Side-chain requirements of a nanobody directed at futalosine hydrolase

The target is a bacterial futalosine hydrolase: MKNPHMYHHILIVSAVYNELSSILDRLESPAALSAGGRKIICGRLEGESVRILITGPGIINTVQSLTAAVENLRPSIIIQTGCAGAFKESGLEVGDIGIATEEIDVQLGIELETGNYPLGELPFSLIEHRDLDLKNRYPLNRKLVDSALDILEDTLENNNTRIKKGPFITVSTITSTEKRARDLYRHFKPCMEQMEGCGAAFLSIHYGILFLEIRSASNMVGRRNVAAWNFNLAFERGTAAVLAIIRNIKMLRSK

The starting binder is a 118-residue nanobody: QVQLQESGGGLVQPGGSLRLSCAASGSTSGIFEMGWYRQVPGKERELVATILISGKAFFADSARGRFTISRGNAKNTVYLQMNNLKPEDTAVYYCWSQDSGWFPRETWGQGTQVTVSS

Here is the predicted structure of the unmutated complex.
Amino acid sequence: MKNPHMYHHILIVSAVYNELSSILDRLESPAALSAGGRKIICGRLEGESVRILITGPGIINTVQSLTAAVENLRPSIIIQTGCAGAFKESGLEVGDIGIATEEIDVQLGIELETGNYPLGELPFSLIEHRDLDLKNRYPLNRKLVDSALDILEDTLENNNTRIKKGPFITVSTITSTEKRARDLYRHFKPCMEQMEGCGAAFLSIHYGILFLEIRSASNMVGRRNVAAWNFNLAFERGTAAVLAIIRNIKMLRSK
Amino acid sequence: QVQLQESGGGLVQPGGSLRLSCAASGSTSGIFEMGWYRQVPGKERELVATILISGKAFFADSARGRFTISRGNAKNTVYLQMNNLKPEDTAVYYCWSQDSGWFPRETWGQGTQVTVSS
């Protein structure tokens, strides 16, 4: 009989605890360790070996935390989750689920005399690989994304939860105007805005690790109408989506 | 600001038990997790156990099975019950807390010495 030579675990990442608190409460055989000054939570979820990492917001926190976790023990897949702003033109509403097809760093480029949106293309790549030449856009695995969409549509039968795939944009300046929201949609056609995804996408391509990003809409992108925001609904819907993916992880990878 | 005060350290023989306490004061309403780290001189501080506001606990492998962690009635106090203590458990034990805000902040206690020696 062959000796086991590798244990495959799922690395689940989010910026803040509240996005993962229900998942943390469900862990079986819970444990914790430290690596690179980050707490890594370990356990089993839906019968699968998982690690959970709370990164803090933004690309810098995400990349530092993920590097520490991956160098400690390489996962078979990274799943980025959390809340996000939805673009109204995408058809998503508060409480809906987005699956990223691509991560776009909209603040990475060359300033143009015509304004800040869009930026000019960098004269160099951040990732240069035989078949990849990436500057500020990081594609996700197409088969993985399509499989995740099928799983979520099949398992989230609530007609009140829309599930869509599309580009995500990563920002370091949270959009607060309708003009910026329209400009971003016109140029990038994103479904969601958030602060972490490009960090995780870059890191996963760098290490050659499967990557999936699934987020729940807590608000609409545009003028900050805080009264219309719903973090509790987003936490609930995001948790349900992540659990559905974990329950179906073998089906996800077989396609 | 959050302030953490530890108590309960001391000298104990191998196989013995100690109970550490940590009380949080100040702006405690945002704390979602509390726990204990320990440090041997010349080594990095290592996680021992943590507990969420929900009561869910997480343990390092070295502590699993021998230590338990709990919160007090007001949820602003955390206890570490350490049983079957070994010489390698000798360290300064630090209380730790973290809040749930968009910019999470850690707070550390001053530490309490635990010595396991015959």
């Amino acid at each position: 009989m062959k000796n086991p030579h590798m244990y495959h675990h799922i690395l689940i990442v989010s910026a803040v605890y509240n996005e993962l608190s229900s998942i943390l409460d469900r862990l079986e055989s819970p444990a914790a360790l430290s690596a690179g000054g980050r707490k890594i939570i370990c356990g089993r979820l839906e019968g699968e070996s998982v690690r959970i990492l709370i990164t803090g917001p933004g690309i810098i926190n995400t990349v530092q935390s993920l590097t520490a976790a991956v160098e400690n023990l390489r996962p078979s897949i990274i799943i980025q989750t959390g809340c996000a702003g939805a673009f109204k033109e995408s058809g998503l509403e508060v409480g809906d689920i987005g699956i990223a097809t691509e991560e776009i760093d909209v603040q990475l480029g060359i300033e143009l005399e015509t304004g800040n949106y869009p930026l000019g293309e960098l004269p160099f790549s951040l990732i240069e690989h035989r078949d990849l030449d990436l500057k500020n856009r990081y594609p996700l695995n197409r088969k993985l994304v399509d499989s995740a969409l099928d799983i979520l549509e099949d398992t989230l039968e609530n007609n009140n939860t829309r599930i869509k795939k599309g580009p995500f944009i990563t920002v370091s300046t949270i959009t607060s105007t309708e003009k910026r929201a329209r400009d971003l949609y016109r140029h990038f056609k994103p479904c969601m805005e958030q602060m972490e995804g490009c960090g995780a996408a870059f890191l996963s391509i760098h290490y050659g690790i499967l990557f999936l990003e699934i987020r729940s809409a807590s608000n609409m992108v545009g003028r900050r109408n805080v009264a219309a925001w719903n973090f509790n609904l987003a936490f609930e819907r995001g948790t349900a989506a992540v659990l559905a993916i974990i329950r179906n992880i073998k089906m996800l990878r077989s396609k | 600001q959050v302030q953490l005060q530890e108590s309960g350290g001391g000298l104990v023989q191998p196989g013995g038990s100690l109970r550490l306490s940590c009380a949080a004061s100040g702006s405690t309403s945002g704390i979602f997790e509390m726990g204990w780290y320990r440090q041997v001189p010349g080594k990095e501080r290592e996680l021992v156990a943590t507990i969420l506001i929900s009561g869910k606990a997480f343990f390092a492998d070295s502590a699993r099975g021998r230590f338990t962690i709990s919160r007090g009635n007001a949820k602003n106090t955390v206890y570490l019950q350490m049983n079957n203590l070994k010489p390698e458990d000798t360290a300064v034990y630090y209380c730790w807390s973290q809040d749930s805000g968009w910019f999470p902040r850690e707070t550390w206690g001053q530490g309490t010495q635990v010595t396991v020696s015959s």

Numbering is sequential along each chain and follows no antibody scheme. All structures and binding outcomes described here are computational estimates, and none has been measured.

The site combines a helical stretch of the target, including Y17, L24 and D25, with adjacent loops and strands carrying P30, A31, A32, K39 and I41. The binder's CDR2 spans these elements. In CDR1, F32 rests on target Y17 and E33 forms a salt bridge with target K39, while W102 of CDR3 lies against target V16 and F231. Every substitution is made in the binder, on the running best, which is initially the starting design.

1. Applied to the running best, F58->S strongly disfavors predicted binding. F58, in CDR2, covers a nonpolar patch formed by target L24, P30, A31 and I41. With serine the binder has no reliable placement, plausibly because a small polar group cannot replace the buried ring. The substitution is dropped.

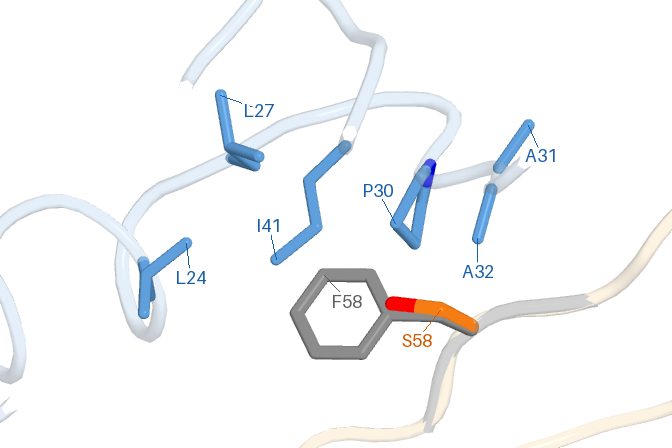
F58->S is overlaid on the earlier pose, with the old side chain gray, the new one orange and target residues, including L24, P30 and I41, blue. Here and below, any dashes link polar atoms that lie close in one sampled model; some don't hold up in repeat predictions, and the text doesn't count them.

2. The S54->D design is predicted to be a far worse binder than the running best. S54, in CDR2, hydrogen-bonds to target D25, and the variant yields no convincing complex. Aspartate probably both removes the donor and sets one negative charge against another, so serine stays.

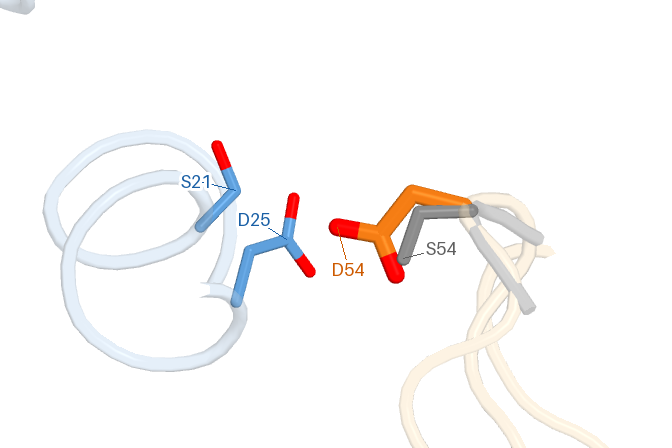
S54->D is laid onto the earlier pose beside target S21 and D25.

3. With K56->W, modelled binding drops sharply. K56, in CDR2, hydrogen-bonds to the backbone of target D25 and L27 and lies along those residues and P30. The variant's position is uncertain, and it is set aside. A rigid indole seems unable to mimic a flexible chain whose amine can reach backbone carbonyls.

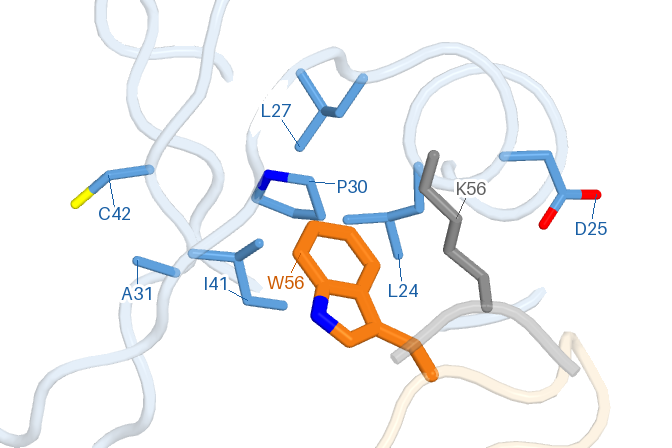
K56->W is shown among target residues including D25, L27 and P30.

4. Following F58->Y, the complex shows greatly impaired binding in the prediction. Tyrosine retains the ring that meets target L24, P30, A31 and I41, yet no dependable arrangement emerges. The added hydroxyl may be costly to accommodate against this nonpolar surface, and phenylalanine is retained.

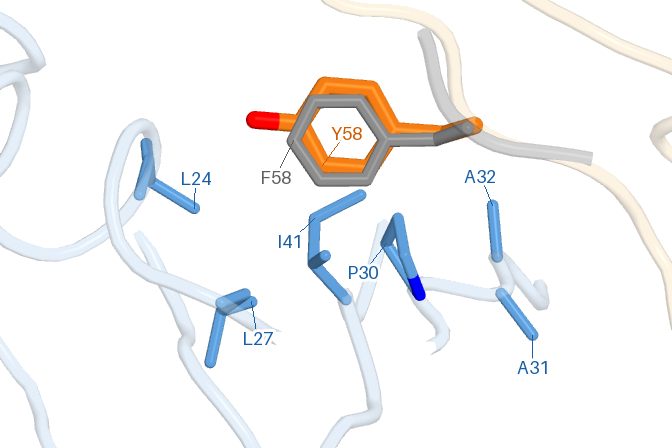
F58->Y is shown with target L24, P30, A31, I41 and their neighbours.

5. The paired substitutions L52->I and S54->A seem to hurt predicted binding severely. In CDR2, L52 contacts target Y17 and L24, and S54 bonds to target D25. Isoleucine branches closer to the backbone and alanine lacks the hydroxyl, so either could explain why the binder cannot be placed with confidence. Neither is kept.

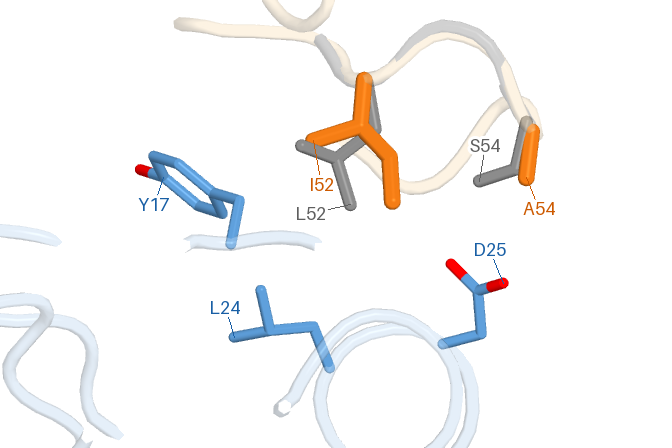
L52->I and S54->A are superposed on the earlier pose near target Y17, L24 and D25.

6. According to the prediction, L52->G with F59->Q makes the binder much worse at holding the target. Glycine removes the side chain that meets target Y17 and L24. F59, also in CDR2, pairs with target A32 through a main-chain hydrogen bond, which glutamine could in principle preserve. Without a trustworthy structure or single substitutions, the effects cannot be separated, and both changes are discarded.

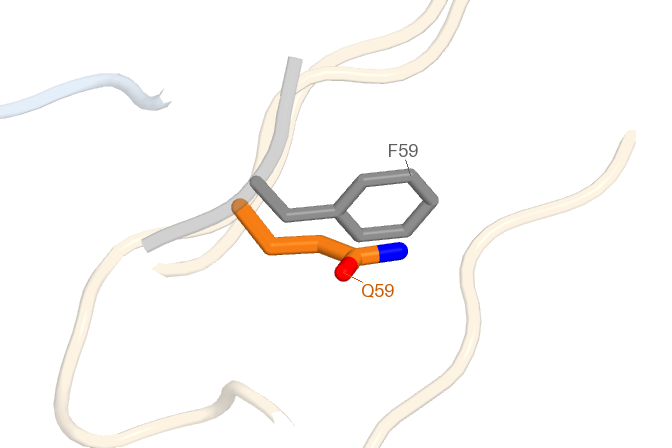
F59->Q is shown with no target residue close enough to be drawn.

7. Applied to the running best, F103->S strongly favors predicted binding. Neither residue at this CDR3 position keeps a steady contact with the target, so the contacts do not explain the gain. An effect on the loop's conformation is possible. This design becomes the running best.

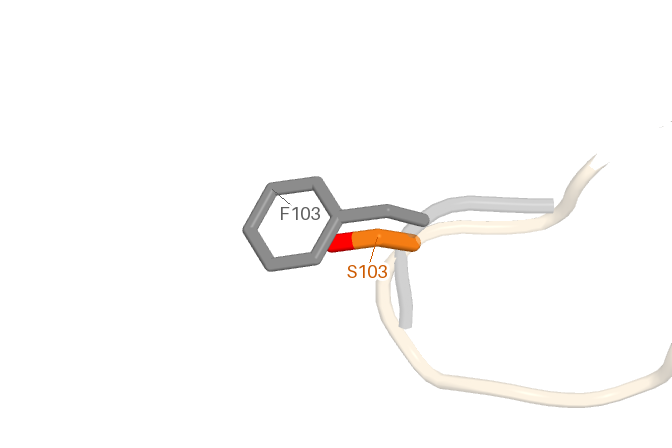
F103->S is shown, with no target residue within drawing range.

8. The design carrying K56->M and S100->N is computed to be a far worse binder than the running best. Methionine resembles lysine in shape but cannot donate hydrogen bonds to the backbone of target D25 and L27. S100, in CDR3, only grazes target Y17 and N18. The lost amine is thus the likelier cause, although the poorly defined complex cannot confirm it. The pair is rejected.

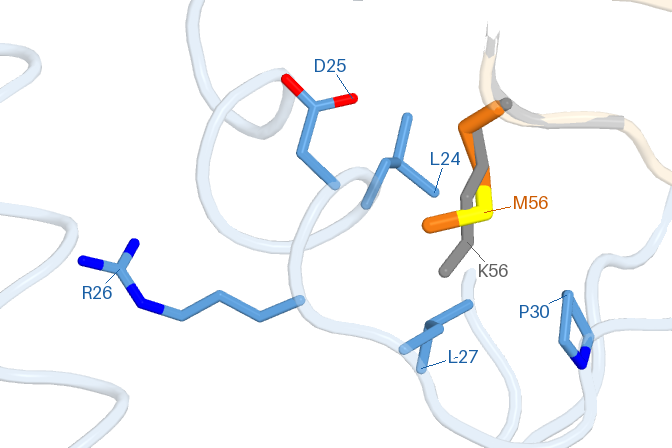
K56->M is shown beside target L24, D25, R26, L27 and P30.

9. With F58->N and F59->Y, modelled binding falls steeply. Asparagine puts a small amide where the ring covers target P30, A31 and I41, whereas tyrosine should still permit the main-chain bond to target A32. No clear binding mode results, and the running best stands. The earlier substitutions of F58 suggest that its loss would be enough.

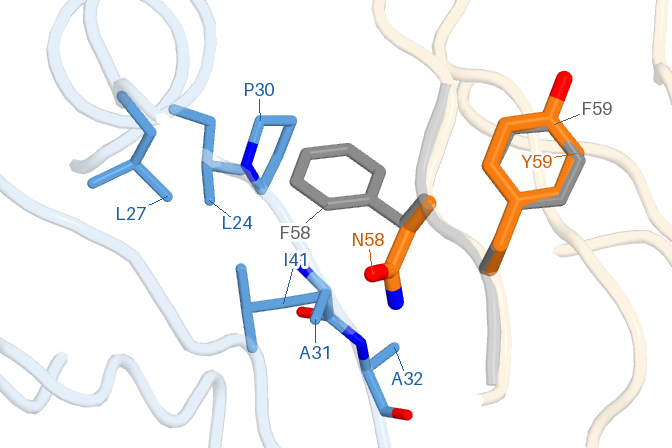
F58->N and F59->Y are overlaid on the earlier pose near target P30, A31, A32 and I41.

10. Following F58->D, the complex shows severely impaired predicted binding. The ring's contacts with target P30, A31 and I41 give way to an unsettled interface. Aspartate probably combines lost nonpolar surface with the cost of stripping water from a charge, and it is not adopted.

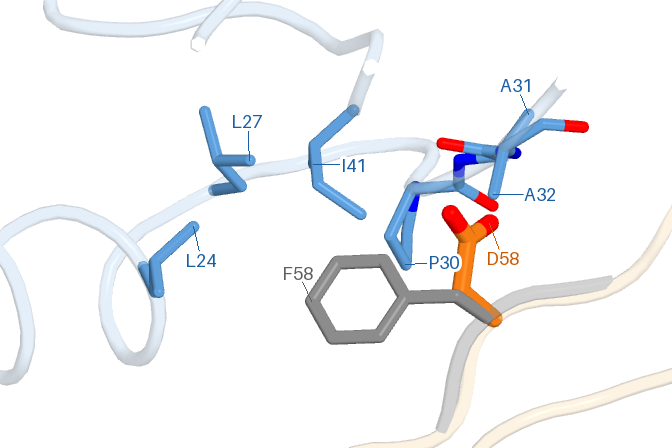
F58->D is laid onto the earlier pose beside target residues including P30, A31 and I41.

11. The K56->I substitution appears to hurt computed binding greatly. Isoleucine offers hydrocarbon that might meet target L27 and P30, but no donor for the backbone of target D25 and L27, and the binder finds no secure position. Together with the tryptophan and methionine designs, this suggests that the reach and amine of lysine matter. K56 remains.

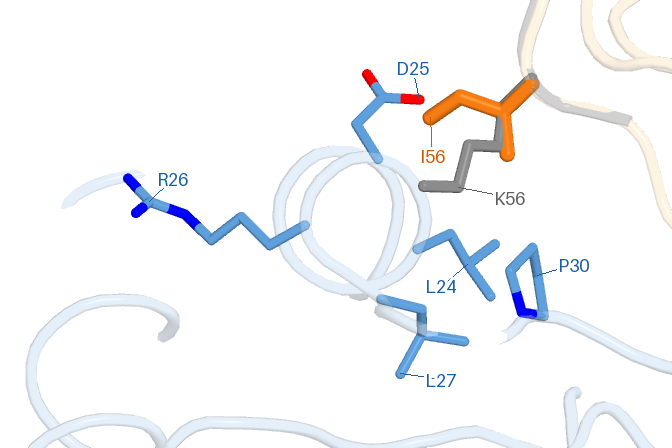
K56->I is superposed on the earlier pose near target D25, L27 and P30.

12. According to the prediction, P104->M makes the binder better at holding the target. Proline at this CDR3 position merely brushes target P57, while methionine settles against target V16, Y17, I54 and G56. Its long, flexible side chain apparently fills a largely nonpolar recess beyond proline's reach. Elsewhere, binder F32 gains contact with target S21, and target Y17 gains a hydrogen bond with binder E33 and packing from binder Q98. M104 joins S103 in the running best.

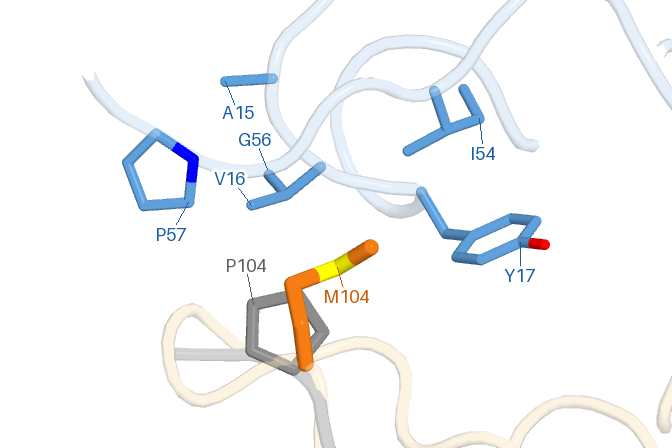
P104->M is shown with target A15, V16, Y17, I54, G56 and P57.

13. Applied to this new running best, F58->D strongly disfavors predicted binding. F58 still covers target P30, A31 and I41, and its replacement again leaves no credible complex. The added CDR3 contacts evidently cannot compensate, so the running best is unchanged.

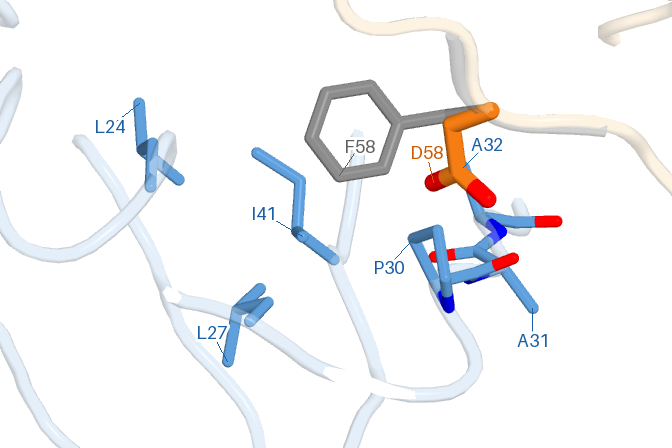
F58->D is overlaid on the earlier pose among target L27, P30, A31, I41 and nearby residues.

14. The design combining F32->Y and E33->D in CDR1 is predicted to be a far better binder than the running best. F32 touches target Y17, S21 and L24, of which Y32 retains only Y17. D33 preserves the salt bridge with target K39 and the hydrogen bond to target Y17, and now also packs against that tyrosine. Binder T50 gains a hydrogen bond to target K39, while framework L47 gains contact with target L33 and a backbone hydrogen bond to target S34. The shorter acid may let the binder sit closer to the strands, but neither substitution is tested alone. Both are carried forward.

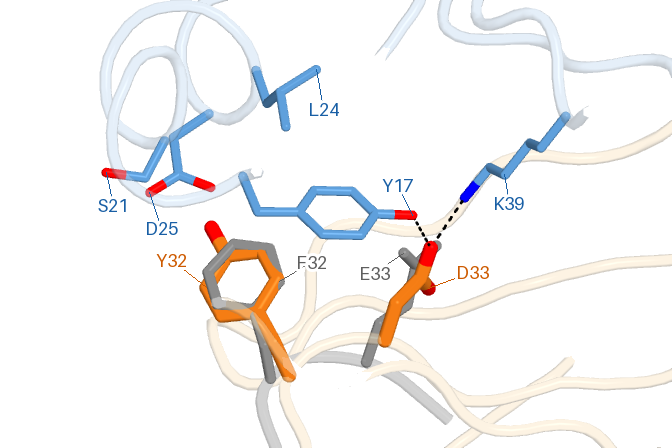
F32->Y and E33->D are shown with target Y17, S21, L24, D25 and K39.

15. With L52->I and F58->Y, modelled binding drops. I52 maintains the contact with target L24, and Y58 keeps those with target L27, P30, A31 and I41 while adding a hydrogen bond to the backbone of target L24. These contacts do not explain the decline. The bond may fail to repay burial of the hydroxyl, or isoleucine may fit less comfortably. Neither substitution is retained.

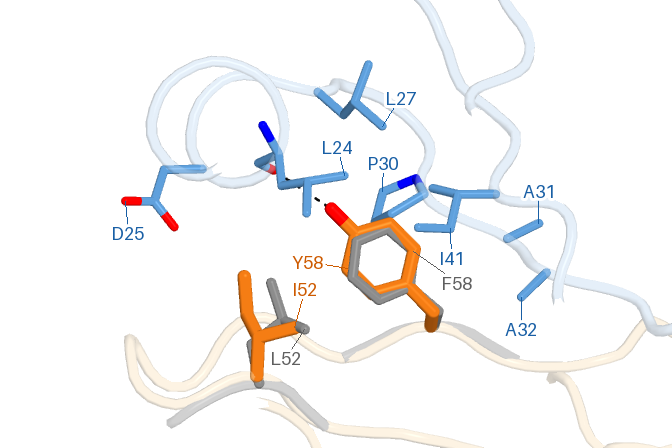
L52->I and F58->Y are shown among target residues including L24, L27, P30 and I41.

16. Following L52->Y, the complex shows greatly impaired binding in the model. Leucine touches target L24, whereas tyrosine also reaches target Y17 and K39, and binder I53 now meets target Y17. However, binder D33 loses its hydrogen bond and packing with target Y17, and binder L47 loses its bond to target S34. The larger ring seems to crowd out its neighbours' interactions, and leucine stays.

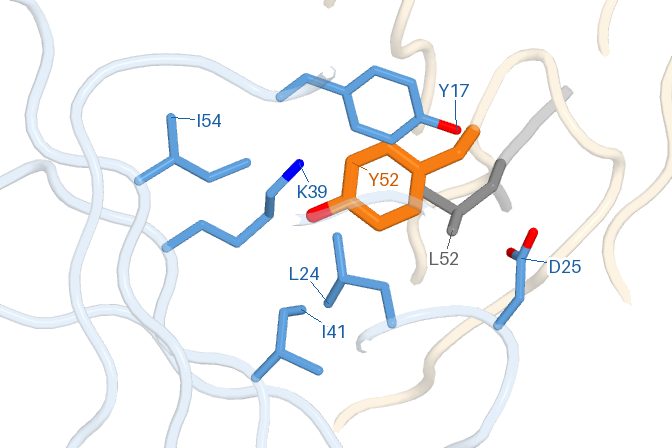
L52->Y is shown beside target residues including Y17, L24 and K39.

17. The S100->N substitution seems to do little to predicted binding. S100 now hydrogen-bonds to target N18 through both main chain and side chain. Asparagine bonds to the same residue through its side chain, while contacts of binder K56 with target L27 and binder W102 with target E19 lapse. The exchange looks about even, and serine is kept. This tolerance also points to K56->M as the liability in design 8, although the background differs.

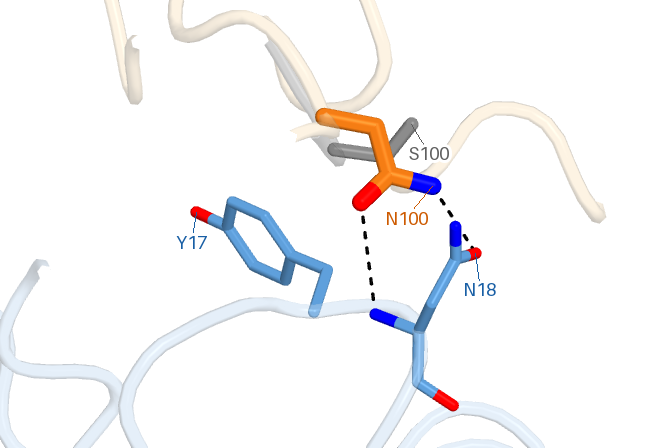
S100->N is shown with target Y17 and N18.

The best overall is design 14, which carries F32->Y, E33->D, F103->S and P104->M. Its interface is modelled with confidence, and it is predicted to bind far better than the start.

Its sequence is: QVQLQESGGGLVQPGGSLRLSCAASGSTSGIYDMGWYRQVPGKERELVATILISGKAFFADSARGRFTISRGNAKNTVYLQMNNLKPEDTAVYYCWSQDSGWSMRETWGQGTQVTVSS

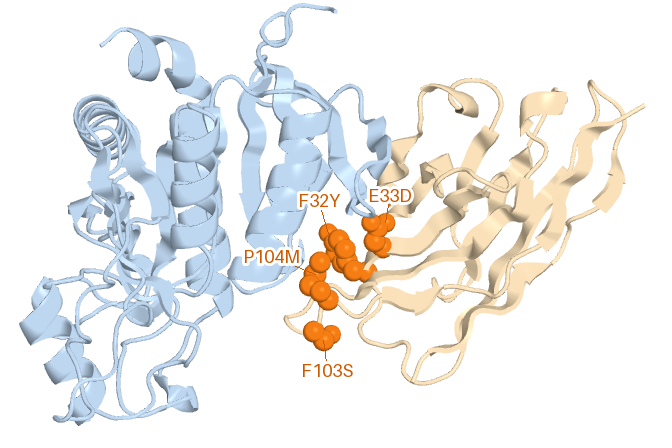
The whole final complex is shown with the target pale blue, the binder pale orange and the side chains that differ from the start as orange spheres.

The predictions favor a binder that preserves the chemistry of CDR2: phenylalanine at 58 over target P30, A31 and I41, lysine at 56 for the backbone of target D25 and L27, a small hydrogen-bond donor at 54 facing target D25, and leucine at 52 against target L24. The main chain at 59 pairs with target A32.

Beyond this core, they favor Y32 and D33 together, engaging target Y17 and K39, and a flexible nonpolar side chain such as methionine at 104, reaching target V16 and I54. Serine is preferred to phenylalanine at 103, for reasons the contacts leave open, and either serine or asparagine at 100 serves target N18. They disfavor small polar or charged residues at 58, and even tyrosine there, as well as nonpolar replacements at 56, an acid at 54 and a bulky ring at 52.